Mutating an antibody Fv against a CdiI immunity protein

Target, a CdiI immunity protein domain-containing protein from Alphaproteobacteria: MKLYRDEHNDPRAEAEGDLAILAAYLESDVQEDKEAAIELLQFLERKHGERIGNAYSITFDDKYVSIEPLHDAEGVQKIGRNIFFQAVEAWIVFISD

Starting Fv: VH: EVQLVQSGAELKKPGESLKISCKASGYRFTKSFIVWVRQMPGEGLEWMGSIDPGDSYTRYSLSFEGRVTFSVDKSTTTAYLQWSSLKVSDSAIYYCARRTFGPGNQMYHDPWGQGTLVTVSS VL: DIVMTQSPSSLSASVGDRVTITCRASQSIDFSLNWYQQKPGKAPKVLIYAADNLLSGIPSRFSGSGSGSHFTLTISSLQPEDFATYYCQEVGLGTRNTFGQGTKVEIK

The site is mostly helical, taking in target residues from Lys34 to Glu45 and from Arg81 to Val93, plus the chain's two ends. It mixes charged, polar and hydrophobic side chains. Antibody residues are labelled VH or VL and numbered sequentially along each chain, and unlabelled numbered residues are the target's. Structures and binding outcomes alike are computed predictions, with nothing measured. Each candidate is compared with the parent sequence, meaning the best design so far.

Candidate 1. VH R99T replaces an arginine that lies against Glu89 and forms a salt bridge with it, while VL S32Y replaces a serine hydrogen-bonded to Gln86. Computed binding goes down sharply, and the model cannot place the Fv reliably. Threonine cannot supply the charge pair and tyrosine may be too bulky, so either could be responsible.

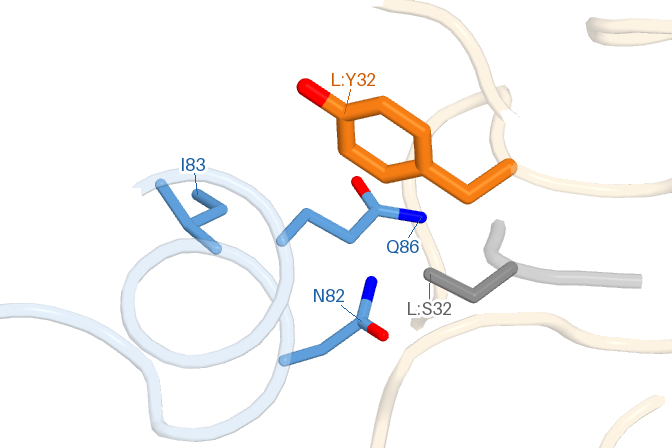
VL S32Y near Asn82, Ile83 and Gln86, with the old side chain in gray, the new one in orange and target residues in blue. Dashes in these pictures mark polar contacts in a single prediction; some don't hold up in repeat predictions, and the text doesn't count them.

Candidate 2. VH Y57L changes a CDR-H2 tyrosine that rests on Ile38. The modelled interface deteriorates, leaving no dependable pose to inspect. Leucine is still hydrophobic, so the position probably needs something more, such as the ring's reach, its flat face or its hydroxyl.

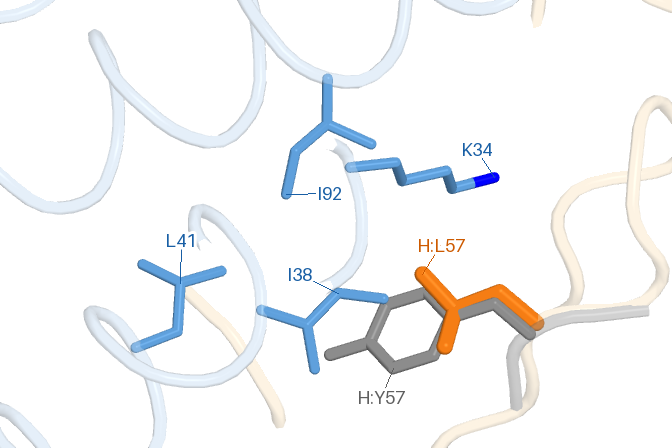
VH Y57L beside Lys34, Ile38, Leu41 and Ile92.

Candidate 3. VH Y57V alters the same Ile38 contact, VL S32R the hydrogen bond to Gln86, and VL L93R a leucine touching Arg81 and Asn82. This combination is much less likely to bind, by the model, and its placement is uncertain. Valine is even shorter than leucine, and a new positive charge near Arg81 could be repelled, but the effects cannot be separated.

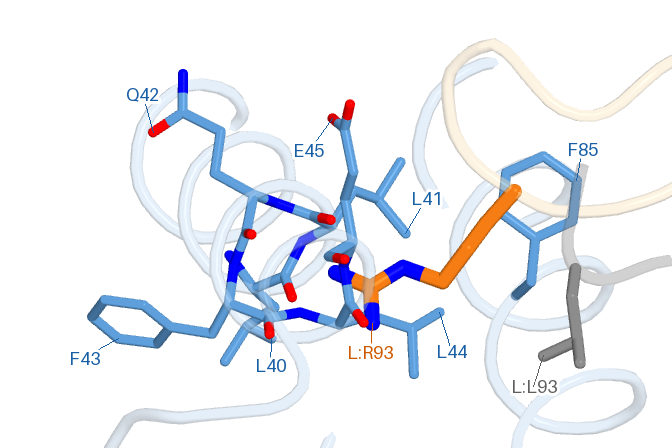
VL L93R with target residues including Leu41, Leu44, Glu45 and Phe85.

Candidate 4. VH N105L swaps a CDR-H3 asparagine that hydrogen-bonds to the Met1 backbone and touches Ala90. The modelled interface improves, and this becomes the parent sequence. Leucine gives up the hydrogen bond but packs against Met1, Leu3 and Ala90. Nearby, VH Met107 gains contact with Glu89, while VH Arg99 stops packing against that residue. The likely explanation is that this nonpolar patch gains more from being covered than from a hydrogen bond that competes with water.

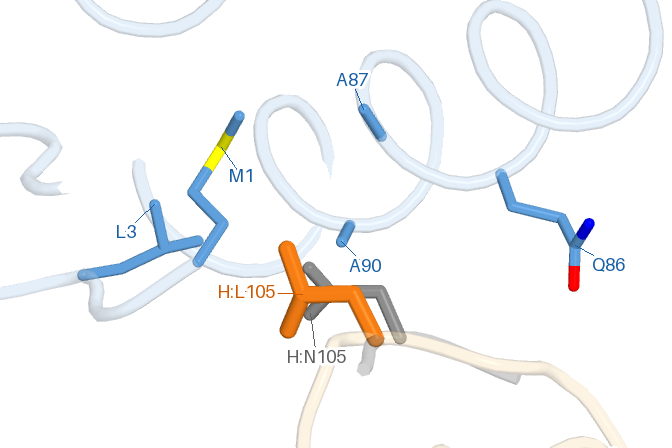
VH N105L among Met1, Leu3, Gln86, Ala87 and Ala90.

Candidate 5. VH D55N removes the charge from an aspartate that touches and salt-bridges Lys34. VL V91F enlarges a valine that contacts Gln86 and hydrogen-bonds to Asn82 through its backbone. Computed binding goes down a long way, with no trustworthy structure. A lost charge pair and crowding around CDR-L3 are both plausible causes.

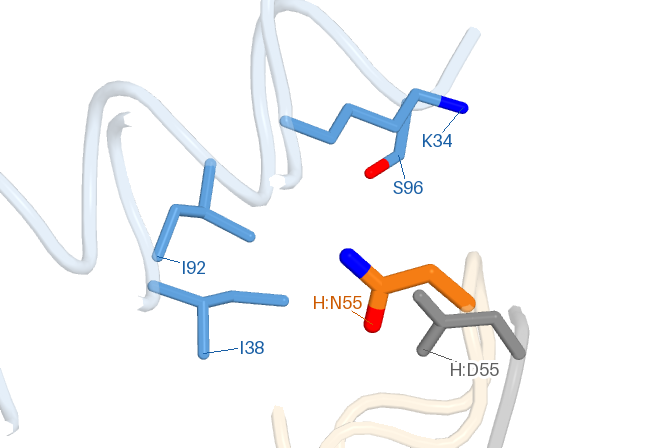
VH D55N near Lys34, Ile38, Ile92 and Ser96.

Candidate 6. VH L105G removes the side chain covering Met1, Leu3 and Ala90, and VL S32N replaces the serine, which in this parent touches Asn82 as well as bonding to Gln86. By the model, the result is far less likely to bind, and no clear pose emerges. Glycine would uncover the patch and loosen the loop, which fits candidate 4, though the asparagine may contribute.

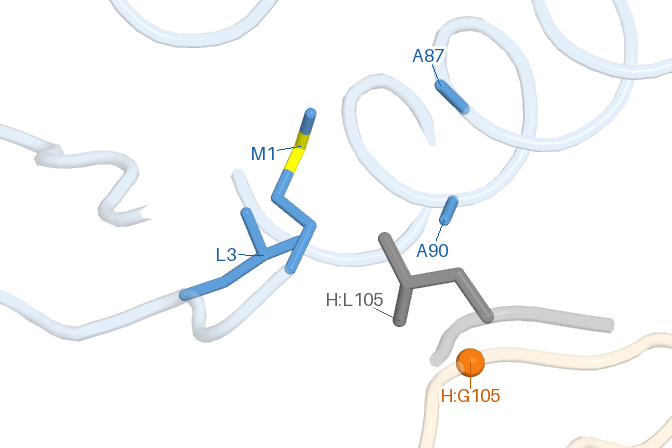
VH L105G near Met1, Leu3, Ala87 and Ala90.

Candidate 7. VH D55M replaces the acidic partner of Lys34, VL S32W the serine at Asn82 and Gln86, and VL R96L an arginine with no consistent target contact. The modelled interface deteriorates severely, and new contacts cannot be read. A neutral residue facing Lys34 and a large ring at VL 32 are both suspects, and an indirect effect from VL 96 remains possible.

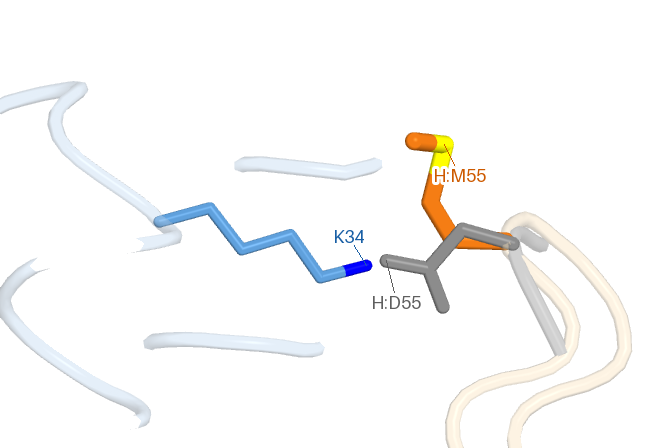
VH D55M beside Lys34.

Candidate 8. VH D52Y replaces the other aspartate salt-bridged to Lys34, and VL E90Q changes a glutamate hydrogen-bonded to Asn82. Computed binding is about level, so the parent sequence stays. The tyrosine contacts Val93, and the glutamine keeps the Asn82 bond. VH Tyr57 gains a hydrogen bond to Glu89, but VH Arg28 loses its salt bridge with Asp97 and VH Asp55 its packing on Lys34. Gains and losses may cancel, which suggests that the charge at VH 52 is replaceable.

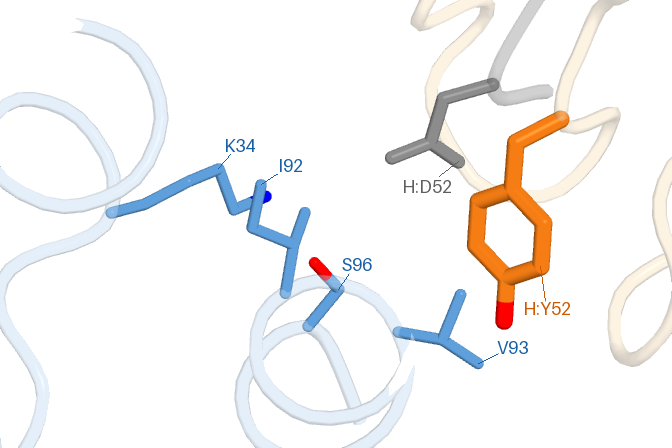
VH D52Y near Lys34, Ile92, Val93 and Ser96.

Candidate 9. VL L93F changes a leucine that now sits against Leu44 and Phe85. The modelled interface is essentially unchanged, and the mutation is not kept. Phenylalanine holds on to Leu44 but not Phe85, so the ring seems to fit without adding useful packing here.

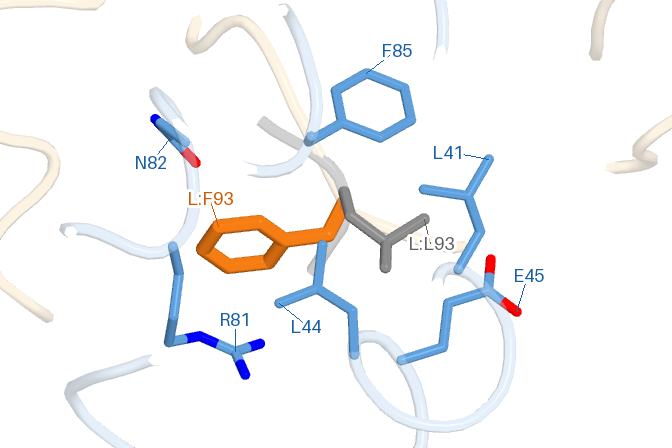
VL L93F with Leu41, Leu44, Glu45, Arg81, Asn82 and Phe85.

Candidate 10. VH F101L replaces a ring lying on Glu89 and Ala90, and VL G92T adds a side chain where glycine only grazes Asn82 and Phe85. Computed binding goes down steeply, and the Fv's position is unresolved. Leucine may cover the helix less well, or threonine may not suit the space and backbone shape available to glycine.

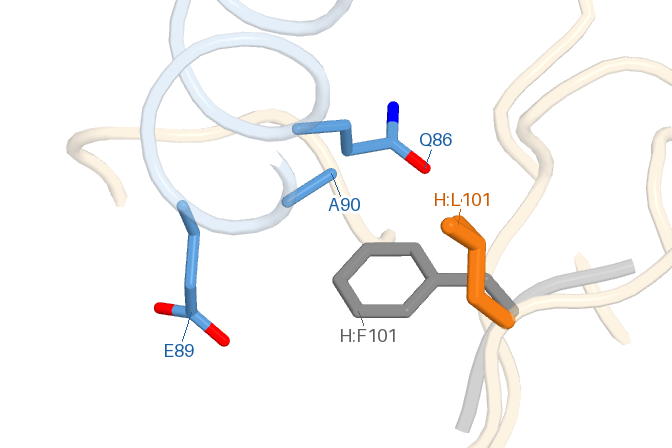
VH F101L beside Gln86, Glu89 and Ala90.

Candidate 11. VH F33V shrinks a ring touching Glu89 and Val93, VH F101N replaces the ring on Glu89 and Ala90, and VL G92R changes the glycine near Asn82 and Phe85. The model finds this far less likely to bind and settles on no firm pose. Losing both rings would strip much of the cover from this helix, although the long arginine could also be disruptive.

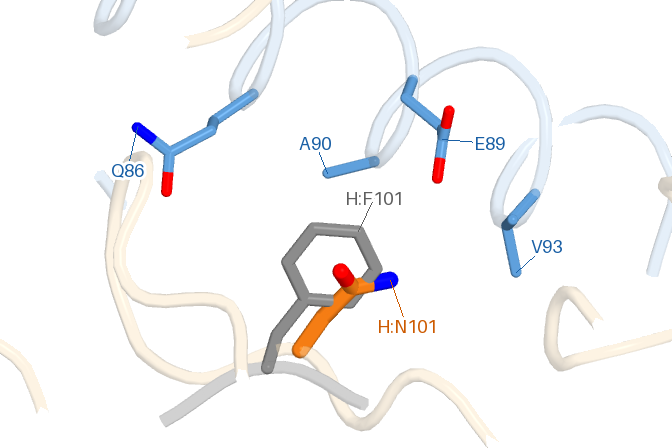
VH F101N near Gln86, Glu89, Ala90 and Val93.

Candidate 12. VH M107I changes a methionine that lies across Phe85, Gln86 and Glu89, with its backbone hydrogen-bonded to Gln86. This one mutation makes the modelled interface deteriorate drastically, with no reliable pose. Both residues are hydrophobic, so shape probably matters: isoleucine is shorter and branches next to the backbone, whereas methionine can bend along the helix.

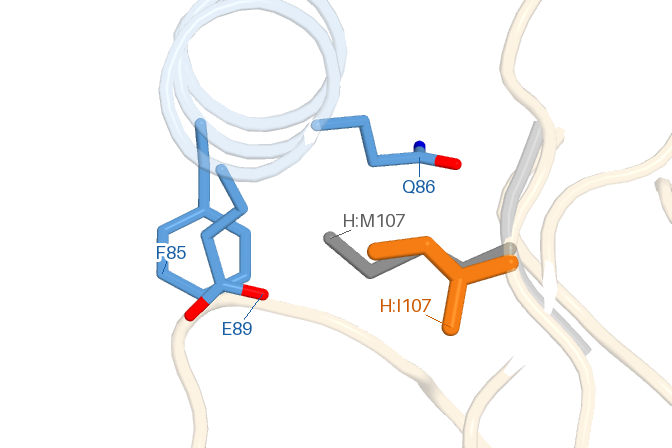
VH M107I against Phe85, Gln86 and Glu89.

Candidate 13. VH D55N again neutralizes the partner of Lys34, this time with VL S32F at the serine contacting Asn82 and Gln86. Down goes computed binding, by a wide margin, and the pose is uncertain. The result fits a need for charge at VH 55, a size limit at VL 32, or both.

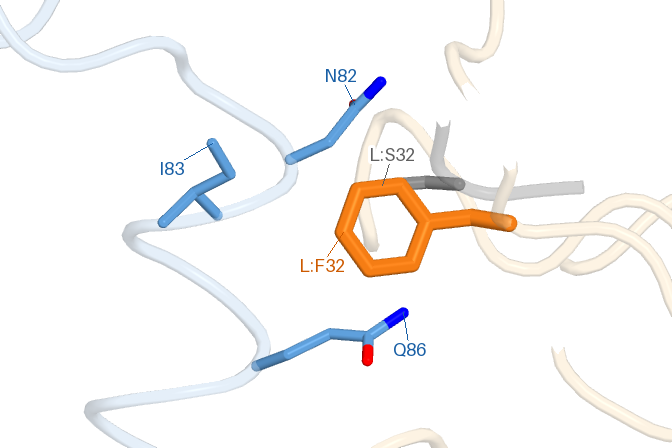
VL S32F near Asn82, Ile83 and Gln86.

Candidate 14. VH G104R replaces a CDR-H3 glycine that just brushes Met1. The Fv becomes much less likely to bind, by the model, and cannot be placed with confidence. So faint a contact does not explain the loss. Perhaps the loop needs glycine's backbone freedom, or has no room for arginine.

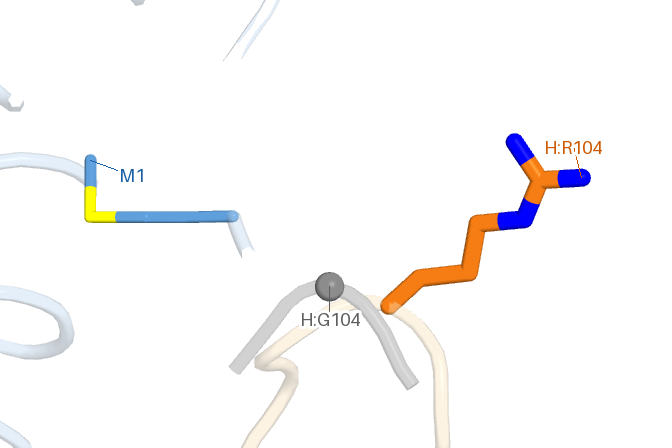
VH G104R beside Met1.

Candidate 15. VH D52F and VH D55E change both aspartates paired with Lys34, and VL L93F changes the leucine on Leu44 and Phe85. Computed binding goes up, and all three enter the parent sequence. VH Phe52 packs against Ile92, Val93 and Ser96. VH Glu55 keeps the Lys34 salt bridge and adds a hydrogen bond to Ser96, while VL Phe93 touches Leu44, Arg81 and Phe85. VH Lys31 now bonds to the backbone of Val93 and Ser96, and VH Tyr57 reaches Leu41. Lost are the VH Arg28 bridge to Asp97, the VH Leu105 contact with Leu3 and the VH Met107 backbone bond to Gln86. Since VL L93F alone changed little, the gain probably involves the CDR-H2 pair, with one residue covering nonpolar surface and the other still serving the lysine.

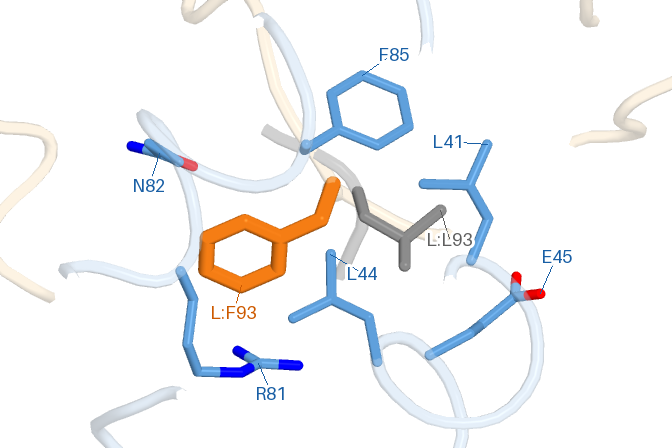
VL L93F among Leu41, Leu44, Glu45, Arg81, Asn82 and Phe85.

Candidate 16. VH F52L trims the ring on Ile92, Val93 and Ser96, and VL S32T adds a methyl group to the serine bonded to Gln86. The modelled interface improves, and both are kept. The leucine touches only Val93, while the threonine hydrogen-bonds to Asn82 and packs against Asn82 and Gln86. VH Leu105 regains Leu3, and VH Met107 recovers its Gln86 backbone bond and Glu89 contact, though VL Val91 loses a backbone bond to Gln86. The pair may let CDR-H3 seat better, but neither mutation can be credited alone.

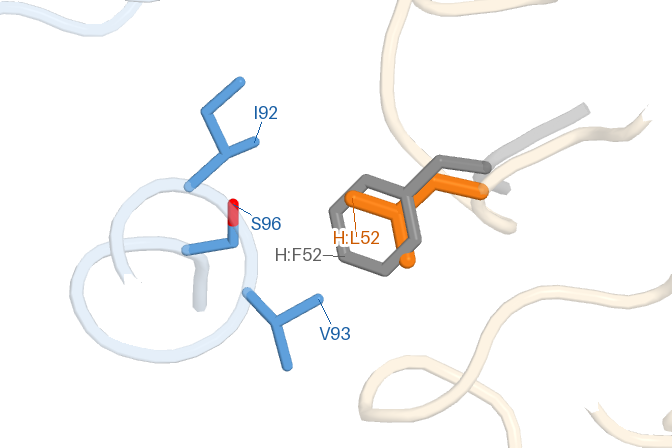
VH F52L beside Ile92, Val93 and Ser96.

The best design overall is candidate 16, carrying VH D52L, D55E and N105L with VL S32T and L93F. It has a confidently modelled interface and is predicted to be far more likely to bind than the starting Fv.

Final Fv: VH: EVQLVQSGAELKKPGESLKISCKASGYRFTKSFIVWVRQMPGEGLEWMGSILPGESYTRYSLSFEGRVTFSVDKSTTTAYLQWSSLKVSDSAIYYCARRTFGPGLQMYHDPWGQGTLVTVSS VL: DIVMTQSPSSLSASVGDRVTITCRASQSIDFTLNWYQQKPGKAPKVLIYAADNLLSGIPSRFSGSGSGSHFTLTISSLQPEDFATYYCQEVGFGTRNTFGQGTKVEIK

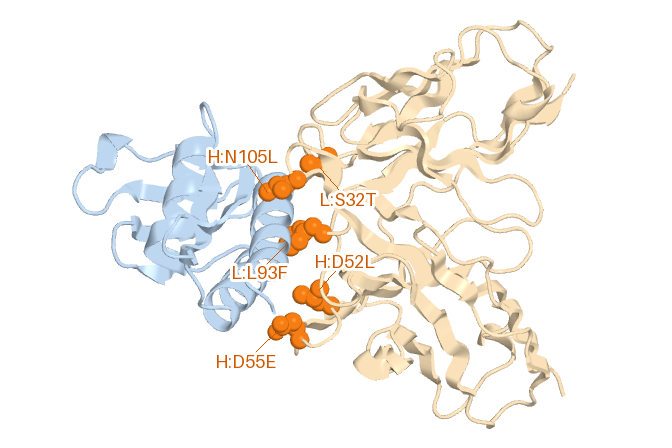
The whole final complex, with the target in pale blue, the Fv in pale orange and side chains that differ from the start as orange spheres.

For this target, the predictions favor hydrophobic cover along the helix from Phe85 to Val93, with polar partners at a few points. Single mutations give the clearest support: leucine at VH 105 for the Met1, Leu3 and Ala90 patch, flexible methionine at VH 107, tyrosine at VH 57 over Ile38, and glycine at VH 104. VL 93 accepts leucine or phenylalanine against Leu44.

Evidence from combined mutations is less certain. It favors an acid at VH 55 for Lys34, a hydrophobic residue at VH 52 for Val93, arginine at VH 99 for Glu89, rings at VH 33 and 101, and a small hydroxyl side chain at VL 32 for Asn82 and Gln86. The predictions argue against neutralizing VH 55 or 99, adding much bulk at VL 32, 91 or 92, replacing VH Gly104 with arginine, and assuming that any hydrophobic residue will do at VH 57 or 107.